The starting design is a 65-residue minibinder modelled against a bacterial putative pre-16S rRNA nuclease, or possibly one domain of it.

Target sequence: MRVLGIDYGSERIGLAVSDPDGVFALPAGHLERTHRAADLTALRDWASGREIERIVIGLPLHMDGRPGREAEAVLSFAEELRALTSLPIDTVDERWTSQQAERDLRTVQPKRSRKRARSAKGQLDAAAATLILRTWLERRNS

Starting binder sequence: SNFELEINRILSHDPAKGTGSLEVDAYIRDADGVWRWWRMRWDLERNPITGAYFVVRSIPLKRLN

Predicted starting complex, target first:
Amino acid sequence: MRVLGIDYGSERIGLAVSDPDGVFALPAGHLERTHRAADLTALRDWASGREIERIVIGLPLHMDGRPGREAEAVLSFAEELRALTSLPIDTVDERWTSQQAERDLRTVQPKRSRKRARSAKGQLDAAAATLILRTWLERRNS
Amino acid sequence: SNFELEINRILSHDPAKGTGSLEVDAYIRDADGVWRWWRMRWDLERNPITGAYFVVRSIPLKRLN
């Protein structure tokens, strides 16, 4: 199942895509935000060209778990996207993903003598959208 | 022009080692500044902190345009 992951950011929409079997999540670039109607149309066009079967979007909750204006805007955007694309849309709580990443960083320090990630481009390709999509895929496959 | 990616199939996956290889078609800017579609093999390793896979080796297989 090809799944599109979305990070609906303030200036850019981050994109991630899965393989046809839904095993890997990889960064797939970004779209520049302009305004709501154009953003929705660009996402519909992106998805229709790639046989996307489901969309997953990050839900930016406050640190205390309360939905704010950003989360409400994302939910409204997701509903419009679902109507425009006729694709199922799921959300992923970005707090859990961000908190897990912070815990992992605090408990695992890079050893100075260990090899680092070898491609700077590969490290830079790790995007919020990829983390969102991978979280969803792991929960679905469990 | 923007980067684009299509993941065609899994070539290998070892979740215990945190490695994988994919056949992909990618729209990238070549060294001459021209954007082209390339079929590539991407070798992946998992970041042990975030769990995200990243590309450690890209091998061009075929230019598509």

The binder lays its strands across a largely hydrophobic patch. Binder F3, L5 and I7 cover target A28, L26 and V17, while binder I10, H13, L22, W42, L44 and Y53 gather around target V23, F24 and L26. At the margins, binder E4 forms a salt bridge with target R50, and backbone hydrogen bonds link binder I7 to target R2 and binder T50 and G51 to target R134. All structures and binding effects here are computed and await experimental confirmation.

Each candidate mutates the best design so far, called the reference, which is initially the starting design.

Relative to the reference, L44H is predicted to weaken the interaction. Binder L44, in the third strand, lies against target F24, and with histidine there the complex can no longer be placed reliably. A polar imidazole is probably a poor substitute for an aliphatic side chain beside this phenyl ring. Leucine stays.

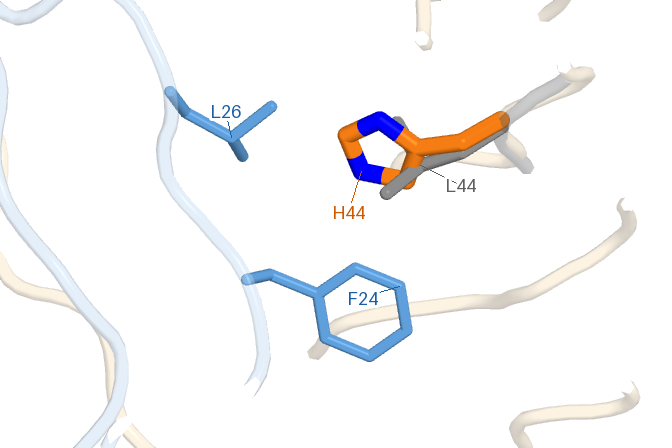
L44H laid onto the earlier pose near target F24 and L26, with the old side chain gray, the new one orange and target residues blue. In every panel, a dashed line is a polar contact in that particular model; the text counts only contacts that most of the models share.

H13F yields a binder that is likely looser than the reference. In the first strand, H13 touches target V23 and F24. Phenylalanine might seem a natural partner for both, yet the candidate has no dependable binding mode. The site may need the smaller or more polar ring, and histidine is retained.

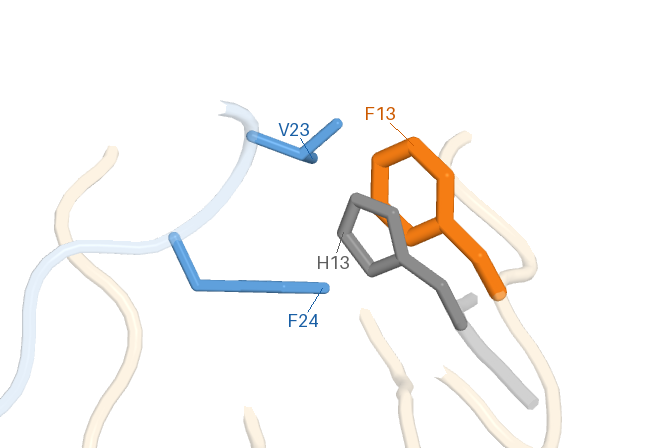
H13F beside target V23 and F24.

For Y53F, the prediction is essentially no change in affinity. This fourth-strand residue meets target F24 with or without its hydroxyl, which suggests that the aromatic ring provides the useful contact. The reference keeps tyrosine.

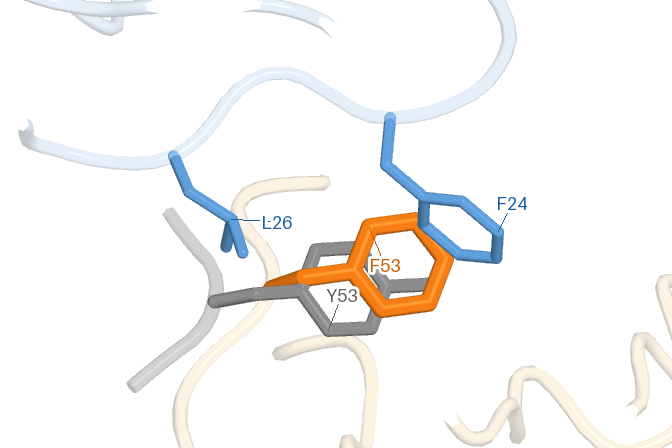
Y53F with target F24 and L26.

With I7L installed, the design is expected to be an inferior binder. I7 rests on target V17, D19 and L26 while its backbone hydrogen-bonds to target R2, and the leucine candidate finds no convincing pose. The two side chains are equal in size, so shape is the likely issue: isoleucine branches at the β-carbon, which suits a strand and places its bulk differently. The mutation is dropped.

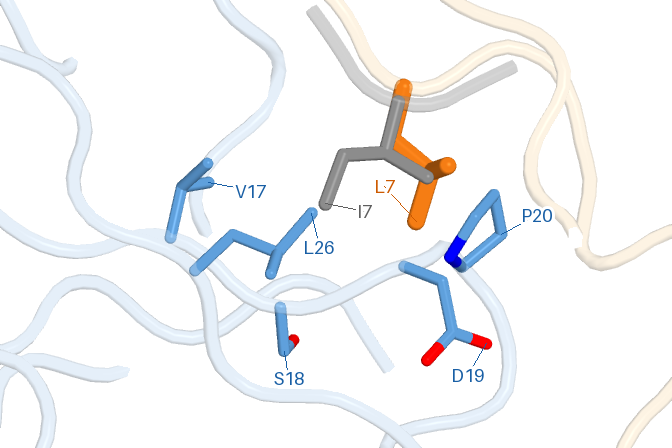
I7L laid onto the earlier pose, with target V17, D19 and L26.

S12K leaves the modelled interaction neither stronger nor weaker. The first-strand serine only grazes target F24, and lysine makes no lasting contact. The position appears to contribute little, and the reference is unchanged.

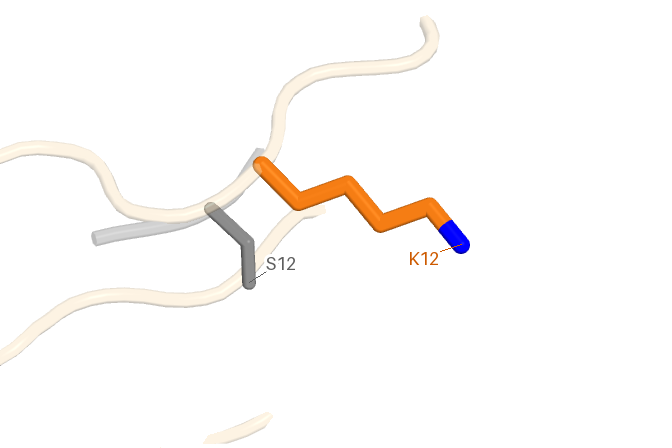
S12K, with no target residue close enough to be drawn.

M40D is predicted to bind far more tightly than the reference. The third-strand methionine has no persistent partner, whereas aspartate just reaches target R116. Binder I28 also comes to rest on R116, and binder T50 gains a hydrogen bond and packing with target D104. The direct contact is slight for so large an effect, but a negative charge plausibly complements this arginine-rich stretch of the target and helps seat the neighboring residues. This candidate becomes the reference.

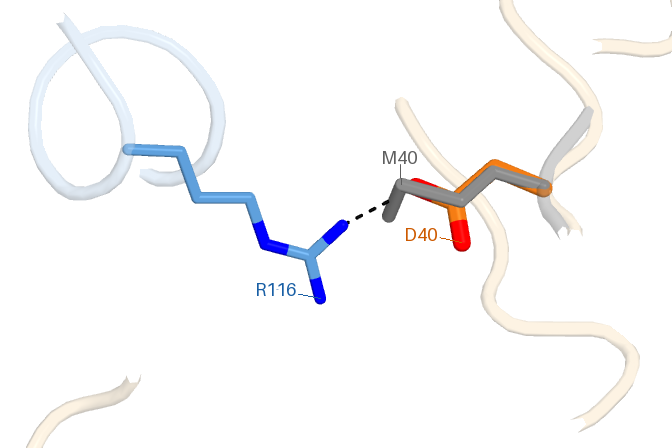
M40D near target R116, with the old binder laid onto the new pose.

L5Q registers a large predicted loss of affinity. L5 covers target L26 and A28 from the first strand, and glutamine leaves the binder without a well-defined position. An amide on this nonpolar surface would probably give up water without finding a hydrogen-bond partner. L5 is kept.

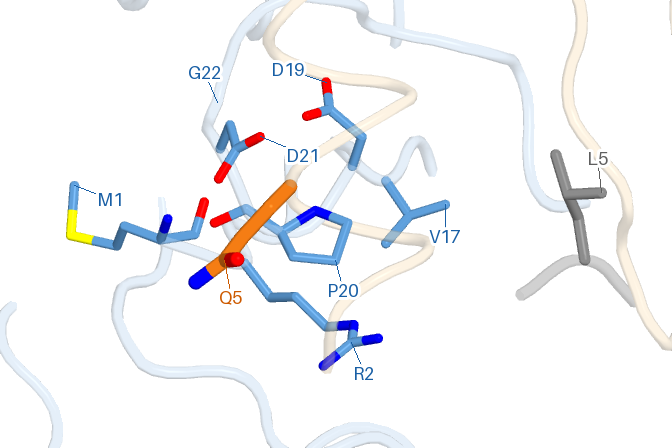
L5Q laid onto the earlier pose, with target R2, V17 and D19 among the residues drawn.

Installed on the M40D background, I7L is expected to give a much poorer binder. Isoleucine here contacts target V17, S18, D19 and L26 and keeps its backbone bond to R2, but leucine again produces no reliable complex. The gain at position 40 does not compensate, and isoleucine remains.

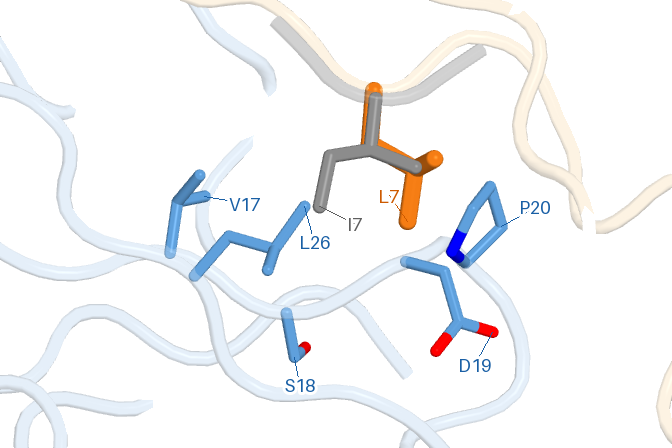
I7L laid onto the pose of the M40D design, with target V17, S18, D19 and L26.

Relative to the reference, E6L makes the computed interaction much weaker. Binder E6, also in the first strand, lies against target R50, and its replacement leaves the pose unresolved. The glutamate probably offers charge complementarity to the arginine that leucine cannot supply. The mutation is not adopted.

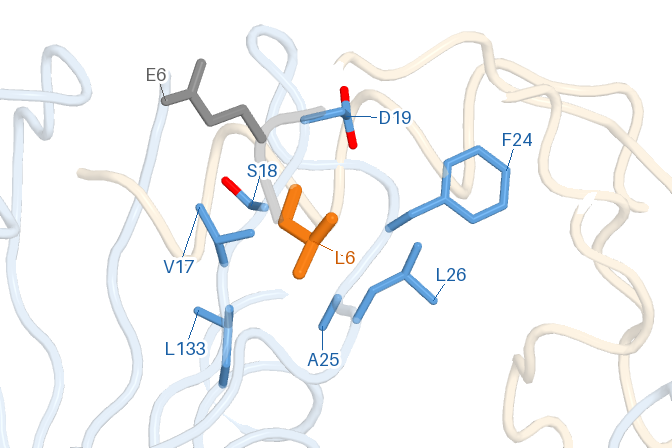
E6L laid onto the earlier pose, with target V17, F24 and L26 among the residues drawn.

I7M is likely to bind far more loosely than the reference. No credible pose replaces the isoleucine's fit against target V17, S18, D19 and L26. Methionine is hydrophobic and flexible but, like leucine, lacks a β-branch, which supports the inference that shape matters here. I7 is retained.

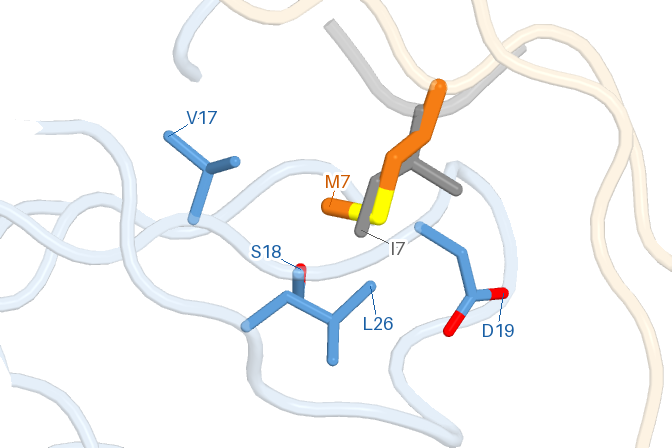
I7M with target V17, S18, D19 and L26.

N47S comes out as roughly neutral for predicted affinity. The third-strand asparagine has no stable contact in this reference, while serine hydrogen-bonds to target D104 and binder T50 picks up target L131. An exposed hydrogen bond may do little more than replace one with water. Asparagine stays.

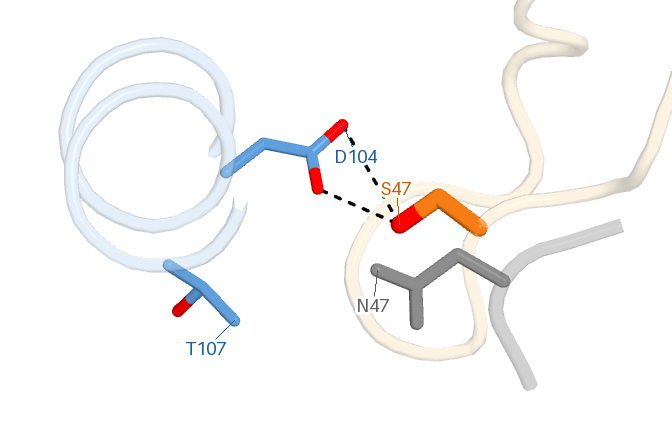
N47S near target D104 and T107.

With F54R installed, the design is expected to be a superior binder. Both side chains at this fourth-strand position merely brush target T107 and V108, but the pose shifts. Binder N2 gains a backbone-to-backbone hydrogen bond with target H30, and binder F3 moves from target A28 to L15 and W46. The salt bridge from binder E4 to target R50 is lost, as is the contact of binder L22 with target L26. Arginine may suit a mostly exposed site better than phenylalanine, although the local contacts do not explain the gain. The reference is now M40D/F54R.

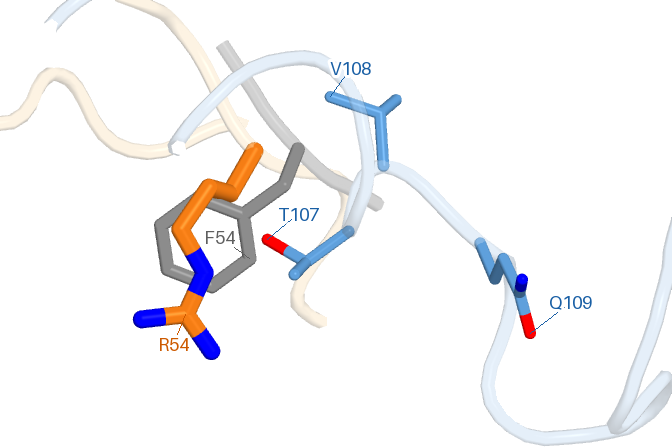
F54R beside target T107, V108 and Q109.

V55H makes the predicted interaction neither stronger nor weaker. Histidine preserves the contact that this fourth-strand valine makes with target P110. The pose shifts, restoring binder F3 to target A28 and binder E4 to target R50 at the cost of binder N2's hydrogen bonds to target H30 and R118. These alternative arrangements of the N-terminus appear roughly interchangeable, and valine is kept.

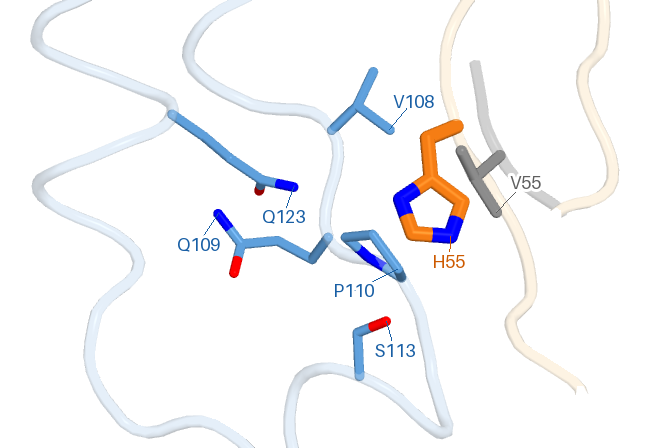
V55H with target V108, Q109 and P110.

W42Y gives a binder that is likely tighter than the reference. The third-strand tryptophan spans target L26, P110 and R116, whereas tyrosine touches only L26. Binder L22 regains target L26, binder F3 returns to target A28 and the salt bridge from binder E4 to target R50 re-forms, while binder N2 loses its hydrogen bonds to target H30 and R118. A similar N-terminal exchange brings no benefit with V55H, so the gain may instead come from the smaller ring letting the sheet settle around L26. M40D/W42Y/F54R becomes the reference.

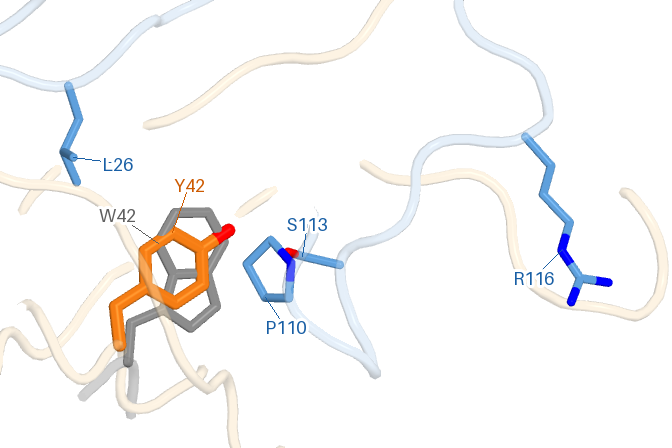
W42Y with target L26, P110 and R116.

L5I points to a loss of predicted affinity. Isoleucine still reaches target A28 but no longer meets L26. Salt bridges present in the reference, from binder E6 to target R50 and from binder D40 to target R112, also disappear, and new contacts with target R118, G122 and R134 do not make up the difference. Together with L5Q, this suggests that position 5 needs both the hydrophobicity and the shape of leucine, which is retained.

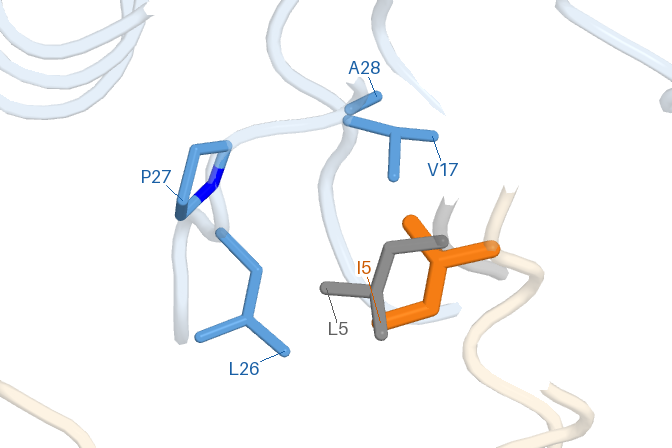
L5I with target V17, L26 and A28.

With I7W installed, the design is expected to be a far inferior binder. The isoleucine's seat on target V17, S18, D19 and L26 gives way to an indeterminate pose. The indole is probably too bulky for a site that also rejects leucine and methionine, and a poor fit could disturb the backbone bond to target R2. The reference stands.

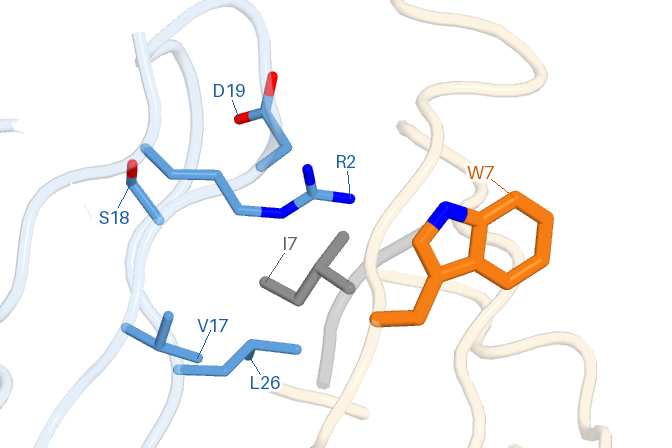
I7W laid onto the earlier pose, with target R2, V17, D19 and L26.

Relative to the reference, V55F weakens the modelled interaction. Valine contacts target L26 and P110, and phenylalanine keeps both while adding V108 and Q109, so the contacts alone do not account for the loss. Because histidine is tolerated on an earlier background, a ring as such seems acceptable, but the larger, wholly nonpolar one may fit this loop less comfortably. Valine stays.

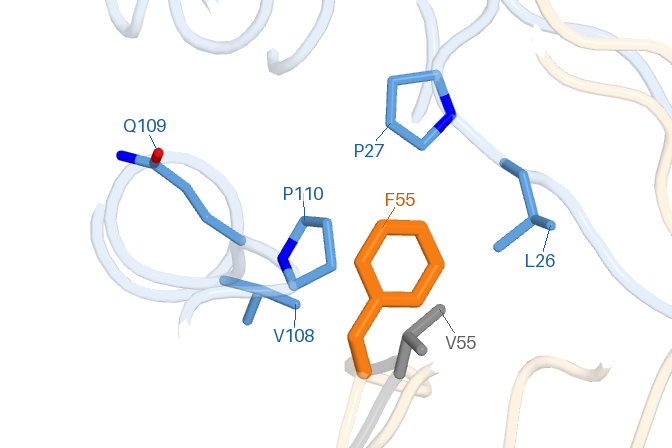
V55F with target L26, V108, Q109 and P110.

L22V is likely on par with the reference in affinity. The shorter second-strand side chain keeps target F24 but loses L26. As the pose shifts, binder Y42 also leaves L26 and binder D40 loses its salt bridge to target R112, while binder S1 replaces N2 against target H30 and binder F3 reaches target G122. The gains and losses apparently balance, and leucine is kept.

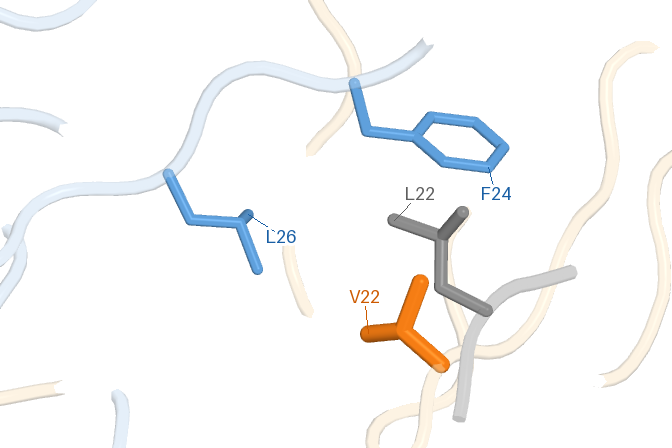
L22V with target F24 and L26.

For R29K, no appreciable change in affinity is predicted. At this second-strand position, arginine skims target A117 and lysine skims target K121. Binder S1 again replaces N2 at target H30, and the contacts from binder D40 to target R112 and from binder R54 to target V108 lapse. A charge-preserving swap at the periphery seems to matter little, and the mutation is not carried forward.

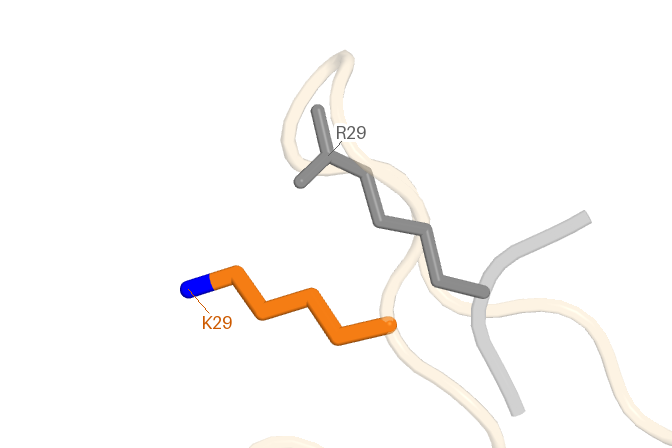
R29K with the old binder laid onto the new pose and no target residue near enough to be drawn.

The best design overall is M40D/W42Y/F54R, which has a confidently modelled interface and is predicted to bind far better than the starting design.

Final binder sequence: SNFELEINRILSHDPAKGTGSLEVDAYIRDADGVWRWWRDRYDLERNPITGAYRVVRSIPLKRLN

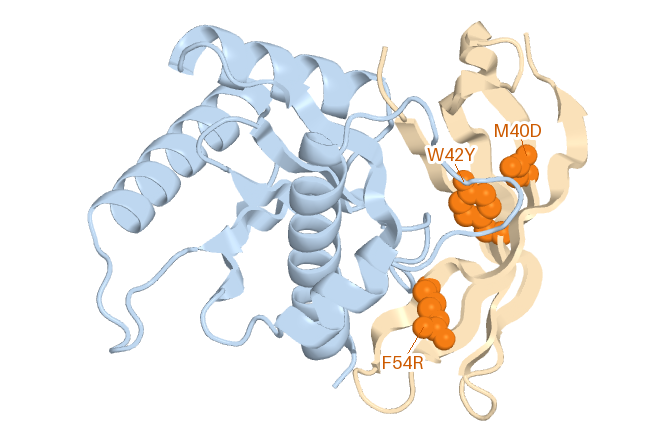
The final complex, with the target pale blue, the binder pale orange and the side chains that differ from the start as orange spheres.

The predictions favor a closely fitted hydrophobic cover over target V17, F24, L26 and A28. The binder's first strand is the most demanding part, preferring leucine at position 5, β-branched isoleucine at 7 and histidine over phenylalanine at 13. Around target F24 and L26, the favored binder residues are leucine at 44, tyrosine or phenylalanine at 53, leucine or valine at 22, and tyrosine over tryptophan at 42.

At the edges, the models favor acidic side chains facing the target's arginines: binder E6, alongside E4, at target R50, and binder D40 near target R112 and R116. The bridge to R112 can lapse without a predicted penalty, so general charge complementarity may matter more than that particular pair. Arginine is preferred to phenylalanine at binder position 54, while 12, 29 and 47 tolerate the polar swaps tested. The changes to avoid are polar residues at binder positions 5 and 44, loss of the acid at 6, added nonpolar bulk at 7, 13 or 55, and even the exchange of leucine and isoleucine at 5 or 7.